Nanobody design against a bacterial DUF86 domain-containing protein

Target sequence: MKSDREFLRHIIDEIQFVMRETRGLTFDAFMKDEKLKRACTRSLEIIGEASKNLSAGLKKRHKDVQWKKLAGMRDKIIHFYFGVNWDIVWDVIEKRLPDLKDKVEKILQEEDGLKQGIARP

Starting nanobody, numbered sequentially along the chain: QVQLVESGGGLVQAGGSLRLSCAASGSISDFLAMGWYRQAPGKQRELVAAIFSTGRIKYADSVKGRFTLSRDNAKNTVYLQMNSLKPEDTAVYYCNVKDDGDYWGQGTQVTVSS

Folding the sequences together gives this model.
């Protein structure tokens, strides 16, 4: 089974991909790029699935993150909201991913620090 | 949990105007989309207008230039100003909020007579 650390790194990697590929784009430019829209949607699905697989212990230690909402994003992406699918994908990319990246990076550092702090010489 | 209450529907002659309101009860501090859908008898529910958390607004092509969506953040309320109404606009109009869930009002009837 994959560890929480591996799932957290997957989340960060997918966010970094999406942010890099959409940097400096307008919504209109995004809408014209069918390949990018599909790639970003896939990355959001991976983020949601990885979040669903994080251990209950990790989620309990970081209750200020809305893990249920993050996991629910996968289900919403699979069953796109008709008429607004790409608009919601773009809003998630533009508004939500930067904050999520910061939070997940902090979680990864804190989880590594806890393991180092437990290890005694 | 979010509850949505629509108002402002009714019967109006073609060329007339109506203003729909949707008040949300509960907390809507972190929504993905808010707006209006409509469904005519025998047809699929379709988007009319939506506002996103960035403030961007999307209109269905059939209503552009005639309908205006606005939001009162302080009151958790969205408005749909419908001008130059046509018989084709006759439908049940549903308020919708997309957040961590997908919330719908009970619908309000708009009937446009020729």
């Amino acid at each position: 089974m994959k560890s929480d650390r591996e799932f957290l790194r997957h989340i960060i990697d997918e966010i970094q991909f999406v942010m890099r590929e959409t940097r400096g784009l307008t919504f209109d430019a995004f809408m014209k790029d069918e390949k990018l829209k599909r790639a970003c949607t896939r990355s959001l699905e991976i983020i949601g699935e990885a979040s669903k697989n994080l251990s209950a212990g990790l989620k309990k230690r970081h209750k200020d993150v809305q893990w249920k909402k993050l996991a629910g994003m996968r289900d919403k992406i699979i069953h796109f909201y008709f008429g607004v699918n790409w608009d919601i994908v773009w809003d998630v990319i533009e508004k939500r991913l930067p904050d999520l990246k910061d939070k997940v990076e902090k979680i990864l550092q804190e989880e590594d620090g806890l393991k180092q702090g437990i290890a005694r010489p | 949990q979010v509850q949505l209450v629509e108002s402002g529907g009714g019967l109006v002659q073609a060329g007339g105007s109506l203003r729909l309101s949707c008040a949300a009860s509960g907390s809507i501090s972190d929504f993905l989309a808010m707006g209006w859908y409509r469904q005519a008898p025998g047809k699929q529910r379709e988007l009319v207008a939506a506002i996103f958390s960035t403030g961007r607004i999307k209109y269905a092509d059939s209503v552009k230039g005639r309908f205006t969506l606005s939001r009162d953040n302080a009151k958790n309320t969205v408005y749909l100003q419908m001008n130059s109404l046509k018989p084709e606009d006759t439908a049940v109009y549903y308020c919708n909020v997309k957040d961590d869930g997908d919330y719908w009002g009970q619908g309000t009837q708009v009937t446009v007579s020729s």

All structures and outcomes here are computed predictions, and none has been confirmed by experiment.

Design 1. Problem: Is D30E, in the binder's CDR1, predicted to be harmful or helpful? Solution: Neither, apparently. D30 forms a salt bridge with target R96. The longer glutamate keeps that bridge and adds a backbone hydrogen bond to target K69. Either acid seems able to serve this basic patch. The starting design remains the template, the best design so far and the one on which the next replacement is made.

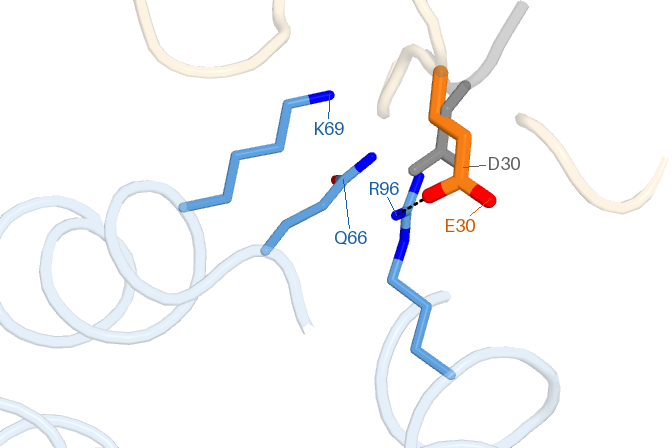
D30E beside target Q66, K69 and R96, with the old side chain in gray, the new one in orange and target residues in blue. These views use one predicted model apiece and draw its polar contacts as dashes; the description keeps to bonds found in a majority of the models.

Design 2. Problem: Does the F52Y variant, altered in CDR2, bind the target more tightly than the template does? Solution: No, it is predicted to bind far less tightly. F52 rests against target V84, D87, I88 and D91. With tyrosine, the binder has no reliable modelled placement, so its contacts cannot be read. The ring may occupy a snug site with no room for an added hydroxyl. F52 stays.

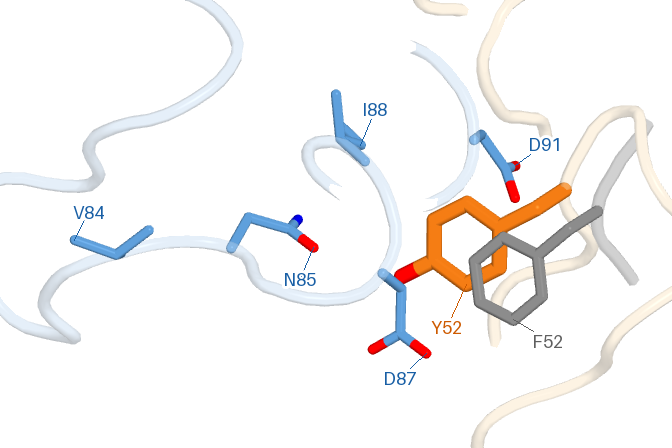
F52Y with target V84, D87, I88 and D91.

Design 3. Problem: Should R56L, in CDR2, go into the affinity-maturation round? Solution: No; it is predicted to undermine binding severely. R56 forms salt bridges with target D87 and D91, hydrogen bonds to the D87 backbone and touches target F27. The leucine variant yields no trustworthy complex. Leucine offers neither a charge nor a side-chain hydrogen bond, which probably makes it a poor partner for this acidic stretch of helix. The template keeps R56.

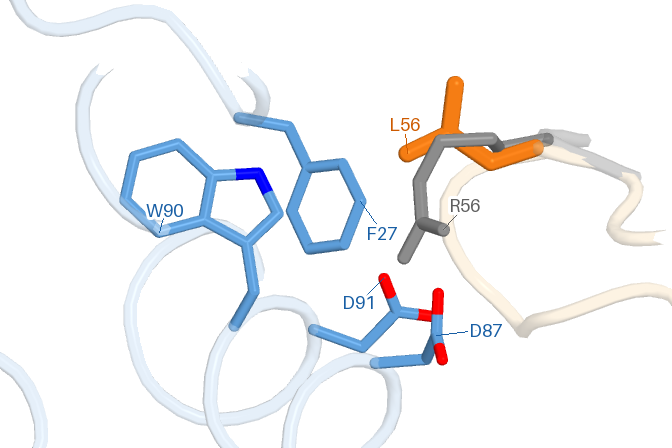
R56L near target F27, D87 and D91, with the variant laid onto the earlier design's pose.

Design 4. Problem: How would D102E, in CDR3, change the binder's engagement with the target? Solution: It strengthens the modelled engagement. D102 makes no consistent contact, whereas E102 lies against target F80 and Y81 and hydrogen bonds to the Y81 backbone. The charge is the same, so the extra methylene probably supplies the reach needed to meet this loop.

Elsewhere, binder L32, A33 and Y37 gain contacts with target F80, I88 and Y81 respectively, while binder R56 leaves target F27 and binder K98 leaves target Y81. This design becomes the template.

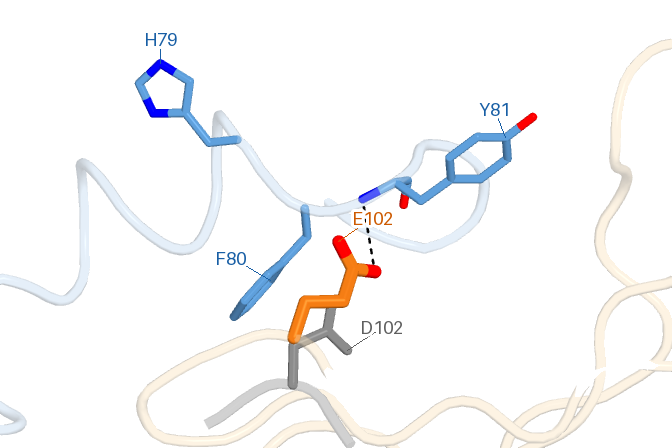
D102E beside target H79, F80 and Y81.

Design 5. Problem: How does F52W, in CDR2, change affinity for the target? Solution: It probably lowers it sharply, by the prediction. Phenylalanine's fit against target V84, D87, I88 and D91 gives way to a complex too uncertain to interpret. Tryptophan and tyrosine are both larger than phenylalanine and both add a polar group, so either crowding or polarity could explain their shared result. The template is unchanged.

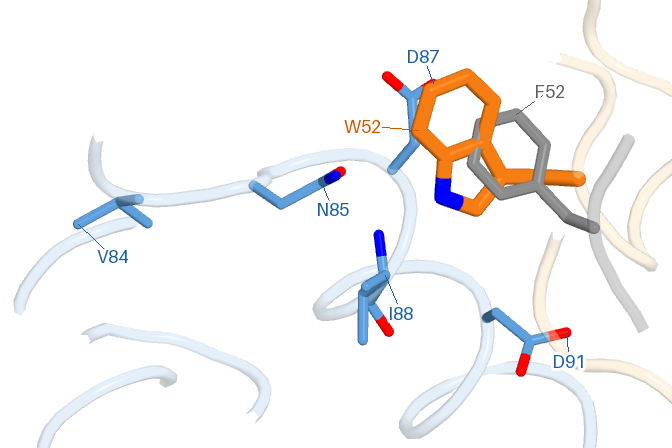
F52W with target V84, D87, I88 and D91.

Design 6. Problem: Is G101D, in CDR3, predicted to be harmful or helpful? Solution: Very harmful, apparently. G101 only grazes target F80, and the aspartate only grazes target K76, so direct contacts explain little. However, the contacts gained by binder L32, A33 and Y37 in design 4 disappear, although Y37 picks up target F82 and binder R56 regains target F27. Glycine may permit a loop shape that aspartate disfavors. G101 is retained.

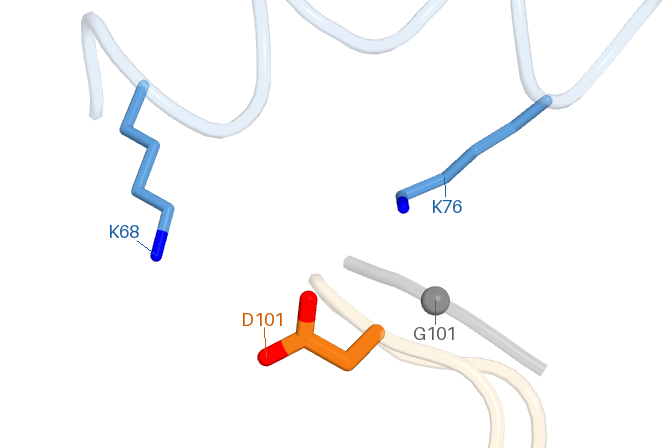
G101D near target K68 and K76.

Design 7. Problem: Does the F31V variant, altered in CDR1, bind the target more tightly than the template does? Solution: No, less tightly in the prediction. Both residues hydrogen bond to target R96 through their backbone, so the local contact does not account for the result.

Binder D30 and L32 gain contacts around target Q66 and R96, but binder D100 loses its salt bridge with target K76, and binder R45 and E102 each lose a contact with target Y81. The phenyl ring may help shape CDR1 and thereby position the whole binder. The template keeps F31.

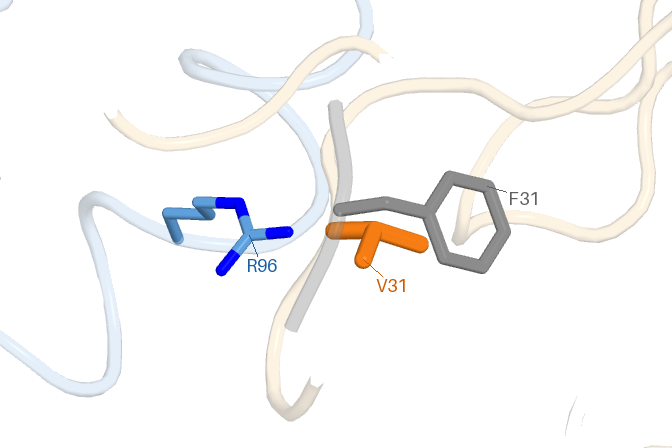
F31V beside target R96.

Design 8. Problem: Should L32T, in CDR1, go into the affinity-maturation round? Solution: No; it seems to undermine predicted binding badly. L32 touches target F80 and I88, while threonine reaches only I88. Binder Y37 and R45 also lose hydrogen bonds to target F82 and Y81, and binder A33 leaves target I88. A shorter, more polar side chain probably leaves this hydrophobic surface poorly covered. The replacement is dropped.

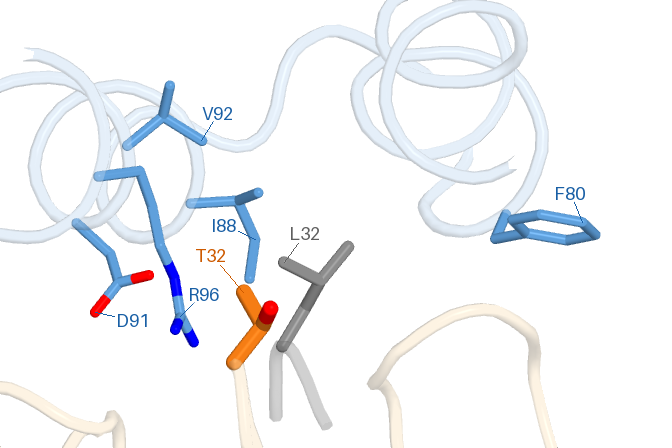
L32T with target F80, I88, V92 and R96.

Design 9. Problem: How would K98L, in CDR3, change the binder's engagement with the target? Solution: It is expected to weaken engagement. K98 lies against target F80 and V84, contacts that lysine's long hydrocarbon stem is suited to make. Leucine meets target K76 and I88 instead, and binder L32 loses both target F80 and I88. The branched side chain may compete for space that CDR1 was using. K98 stays.

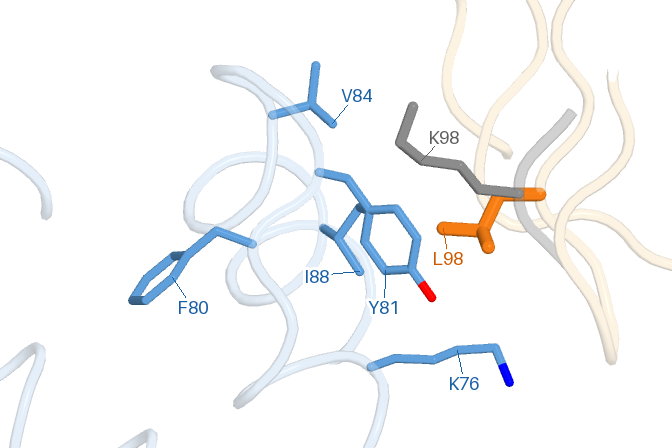
K98L with target K76, F80, V84 and I88.

Design 10. Problem: How does T54S, in CDR2, change affinity for the target? Solution: It probably raises the predicted affinity. T54 hydrogen bonds to target D91 and presses against both D91 and target K95. Serine keeps the hydrogen bond and the K95 contact, and exchanges the packing against D91 for a second hydrogen bond, made by its backbone. Removing the methyl group may let the loop settle closer to the carboxylate. This design, carrying D102E and T54S, is the new template.

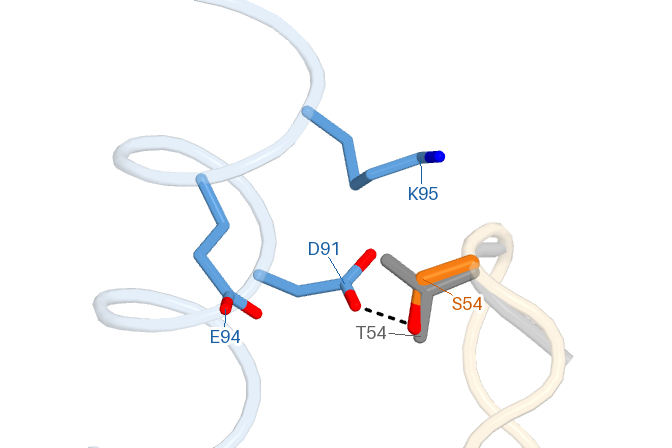
T54S beside target D91, E94 and K95.

Design 11. Problem: Is K98Y, in CDR3, predicted to be harmful or helpful? Solution: Harmful, apparently. Tyrosine gives up lysine's contacts with target F80 and V84 and touches only target I88. Despite a few gains elsewhere, binder L32 again loses target F80, and binder Q44 and R45 lose contacts with target F82 and Y81. As with leucine, the result suggests that this spot prefers a slender, flexible side chain, though the lost charge may also matter. The template keeps K98.

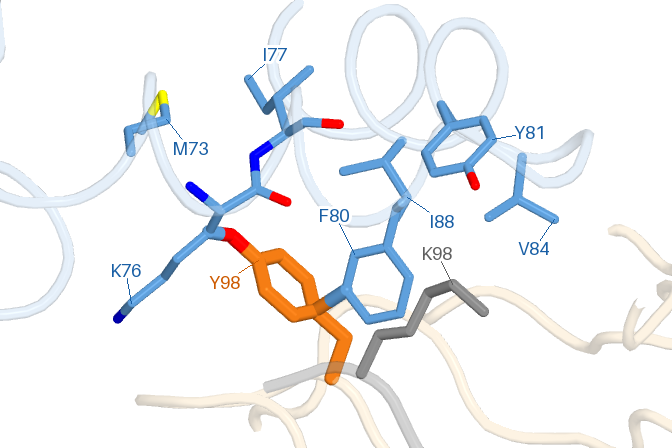
K98Y with target F80, V84 and I88.

Design 12. Problem: Does the E102F variant, altered in CDR3, bind the target more tightly than the template does? Solution: No, it is predicted to bind much less tightly. Phenylalanine still meets target F80 but loses both the packing against target Y81 and the hydrogen bond to its backbone. Binder L32, Y37 and Q44 also lose contacts along target F80 to F82. Although this target loop is aromatic, it seems to need a partner with both reach and hydrogen-bonding ability, which glutamate supplies. E102 stays.

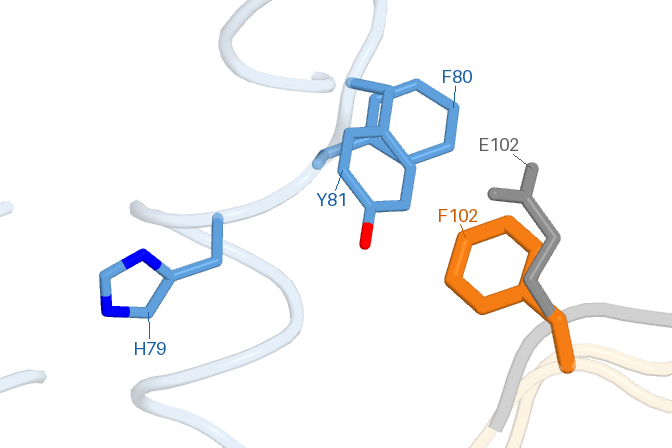
E102F beside target H79, F80 and Y81.

Design 13. Problem: Should D100W, in CDR3, go into the affinity-maturation round? Solution: No; the prediction is that it undermines binding. D100 touches target K69 and forms a salt bridge with target K76. Tryptophan spreads over target K69, M73 and K76 and hydrogen bonds to K76 through its backbone, but it cannot form the salt bridge. Between two lysines, a negative charge appears to be worth more than broader packing. D100 is retained.

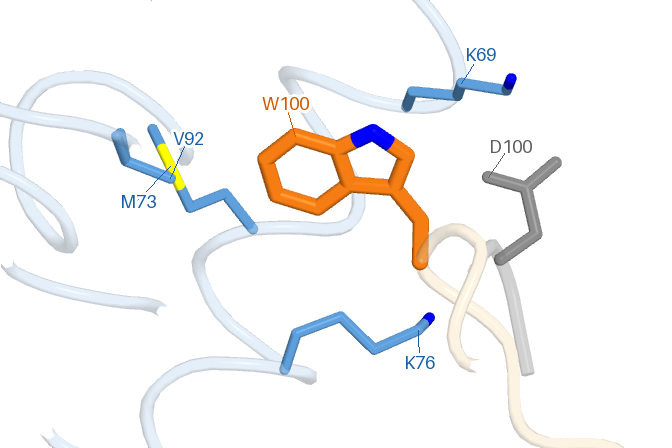
D100W with target K69, M73 and K76.

Design 14. Problem: How would D100Y, in CDR3, change the binder's engagement with the target? Solution: It greatly weakens the modelled engagement. Tyrosine keeps the contact with target K69 but loses target K76 altogether, and binder L32, Y37 and Q44 lose contacts along target F80 to F82. Both aromatic replacements remove the salt bridge, and tyrosine may fare worse because it offers less packing in return. The template is unchanged.

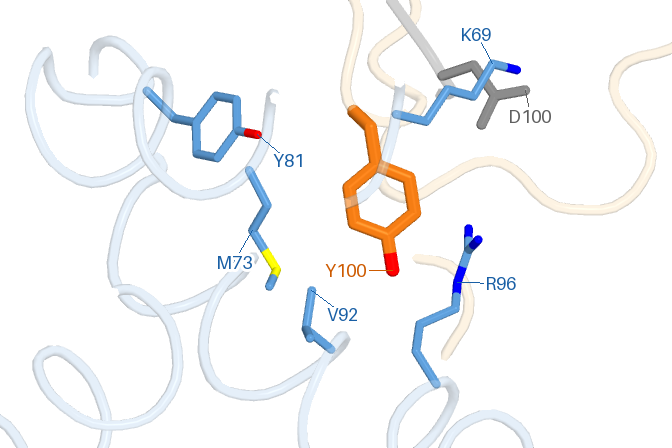
D100Y near target K69 and M73, with the old binder laid onto the new pose.

Design 15. Problem: How does L32F, in CDR1, change affinity for the target? Solution: It probably raises the computed affinity. Leucine touches only target F80 and I88. Phenylalanine keeps both and adds target K69, M73, V92 and R96. The larger ring appears to fill a hollow lined by hydrophobic residues and the stems of two basic ones.

Binder D30 also gains a contact with target Q66 and binder R56 a hydrogen bond to the target D87 backbone, while binder D100 leaves target K69. L32F joins D102E and T54S in the template.

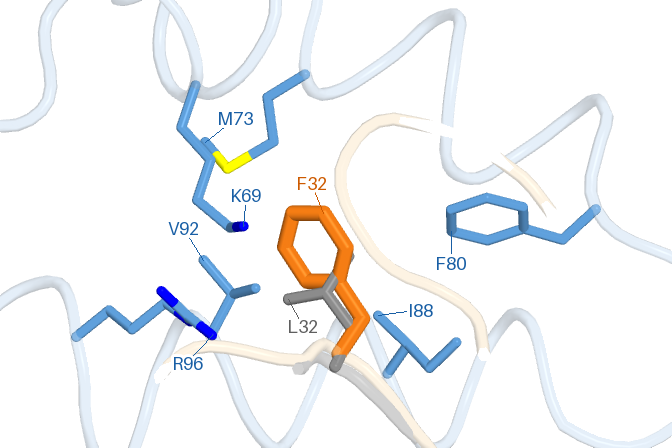
L32F among target K69, M73, F80, I88, V92 and R96.

Design 16. Problem: Is F32V, in CDR1, predicted to be harmful or helpful? Solution: Strongly harmful, apparently. Of the target residues around the ring, valine reaches only I88, and the neighboring binder residues D30, F31 and A33 each lose a contact. Valine resembles threonine in shape but is nonpolar, so their similar results suggest that hydrophobicity is not enough without the size to span the hollow. F32 stays.

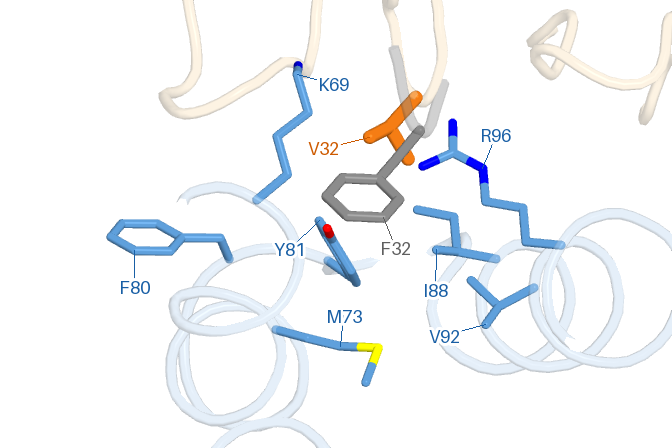
F32V among target K69, M73, F80, I88, V92 and R96.

Design 17. Problem: Does the S29A variant, altered in CDR1, bind the target more tightly than the template does? Solution: No, about as tightly, according to the prediction. Neither serine nor alanine makes a lasting contact with the target, so the hydroxyl seems dispensable. Binder D30 loses its packing against target Q66 at no evident cost. The template keeps S29.

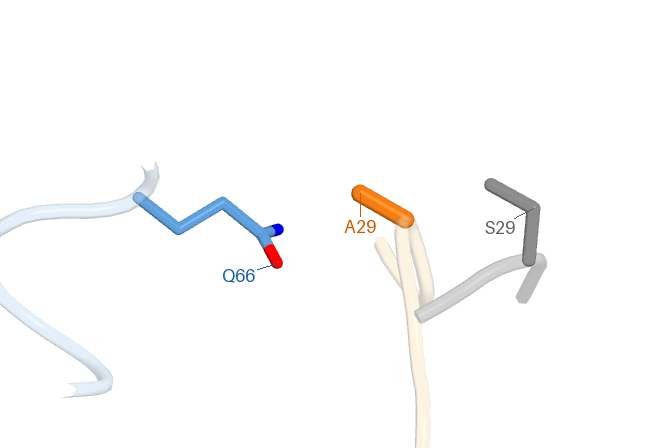
S29A near target Q66, with the old binder laid onto the new pose.

The best design overall is design 15, which carries L32F, T54S and D102E. It is predicted to bind far better than the starting nanobody, and its interface is modelled with confidence.

Final sequence: QVQLVESGGGLVQAGGSLRLSCAASGSISDFFAMGWYRQAPGKQRELVAAIFSSGRIKYADSVKGRFTLSRDNAKNTVYLQMNSLKPEDTAVYYCNVKDDGEYWGQGTQVTVSS

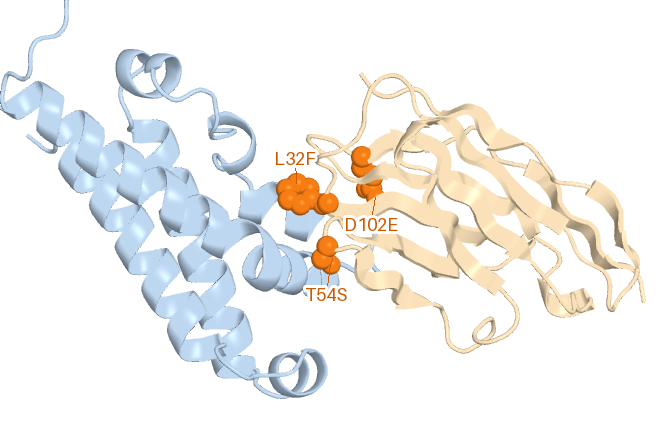
The whole final complex, with the target in pale blue, the binder in pale orange and the side chains that differ from the start as orange spheres.

The predictions favor a binder that covers the hydrophobic surface around target I88 with well-sized rings. Binder position 32 does best with phenylalanine, which spans the hollow between target M73, F80, I88 and V92, and poorly with short, branched residues. Position 52 also favors phenylalanine, against target V84 and I88, with neither tyrosine nor tryptophan a substitute.

At the target loop from F80 to F82, the predictions favor glutamate at binder position 102, long enough to hydrogen bond to the Y81 backbone, and lysine at 98 against target F80 and V84. Binder framework residues Y37, Q44, R45 and W104 also hold this loop in the model, though none was varied.

Around that core, the predictions favor complementary charges and hydrogen bonds. Target D87 pairs with binder R56 and K58, and target D91 with binder S53 and S54, where serine outperforms threonine. The basic target residues K69, K76 and R96 suit acids at binder positions 30, 99 and 100, with either aspartate or glutamate acceptable at 30.

The predictions argue against trading the charged binder residues at 56, 98, 100 and 102 for hydrophobic or aromatic ones, even where the contact surface grows. They also favor keeping binder F31 and G101, which may support loop shape despite making little or no side-chain contact with the target.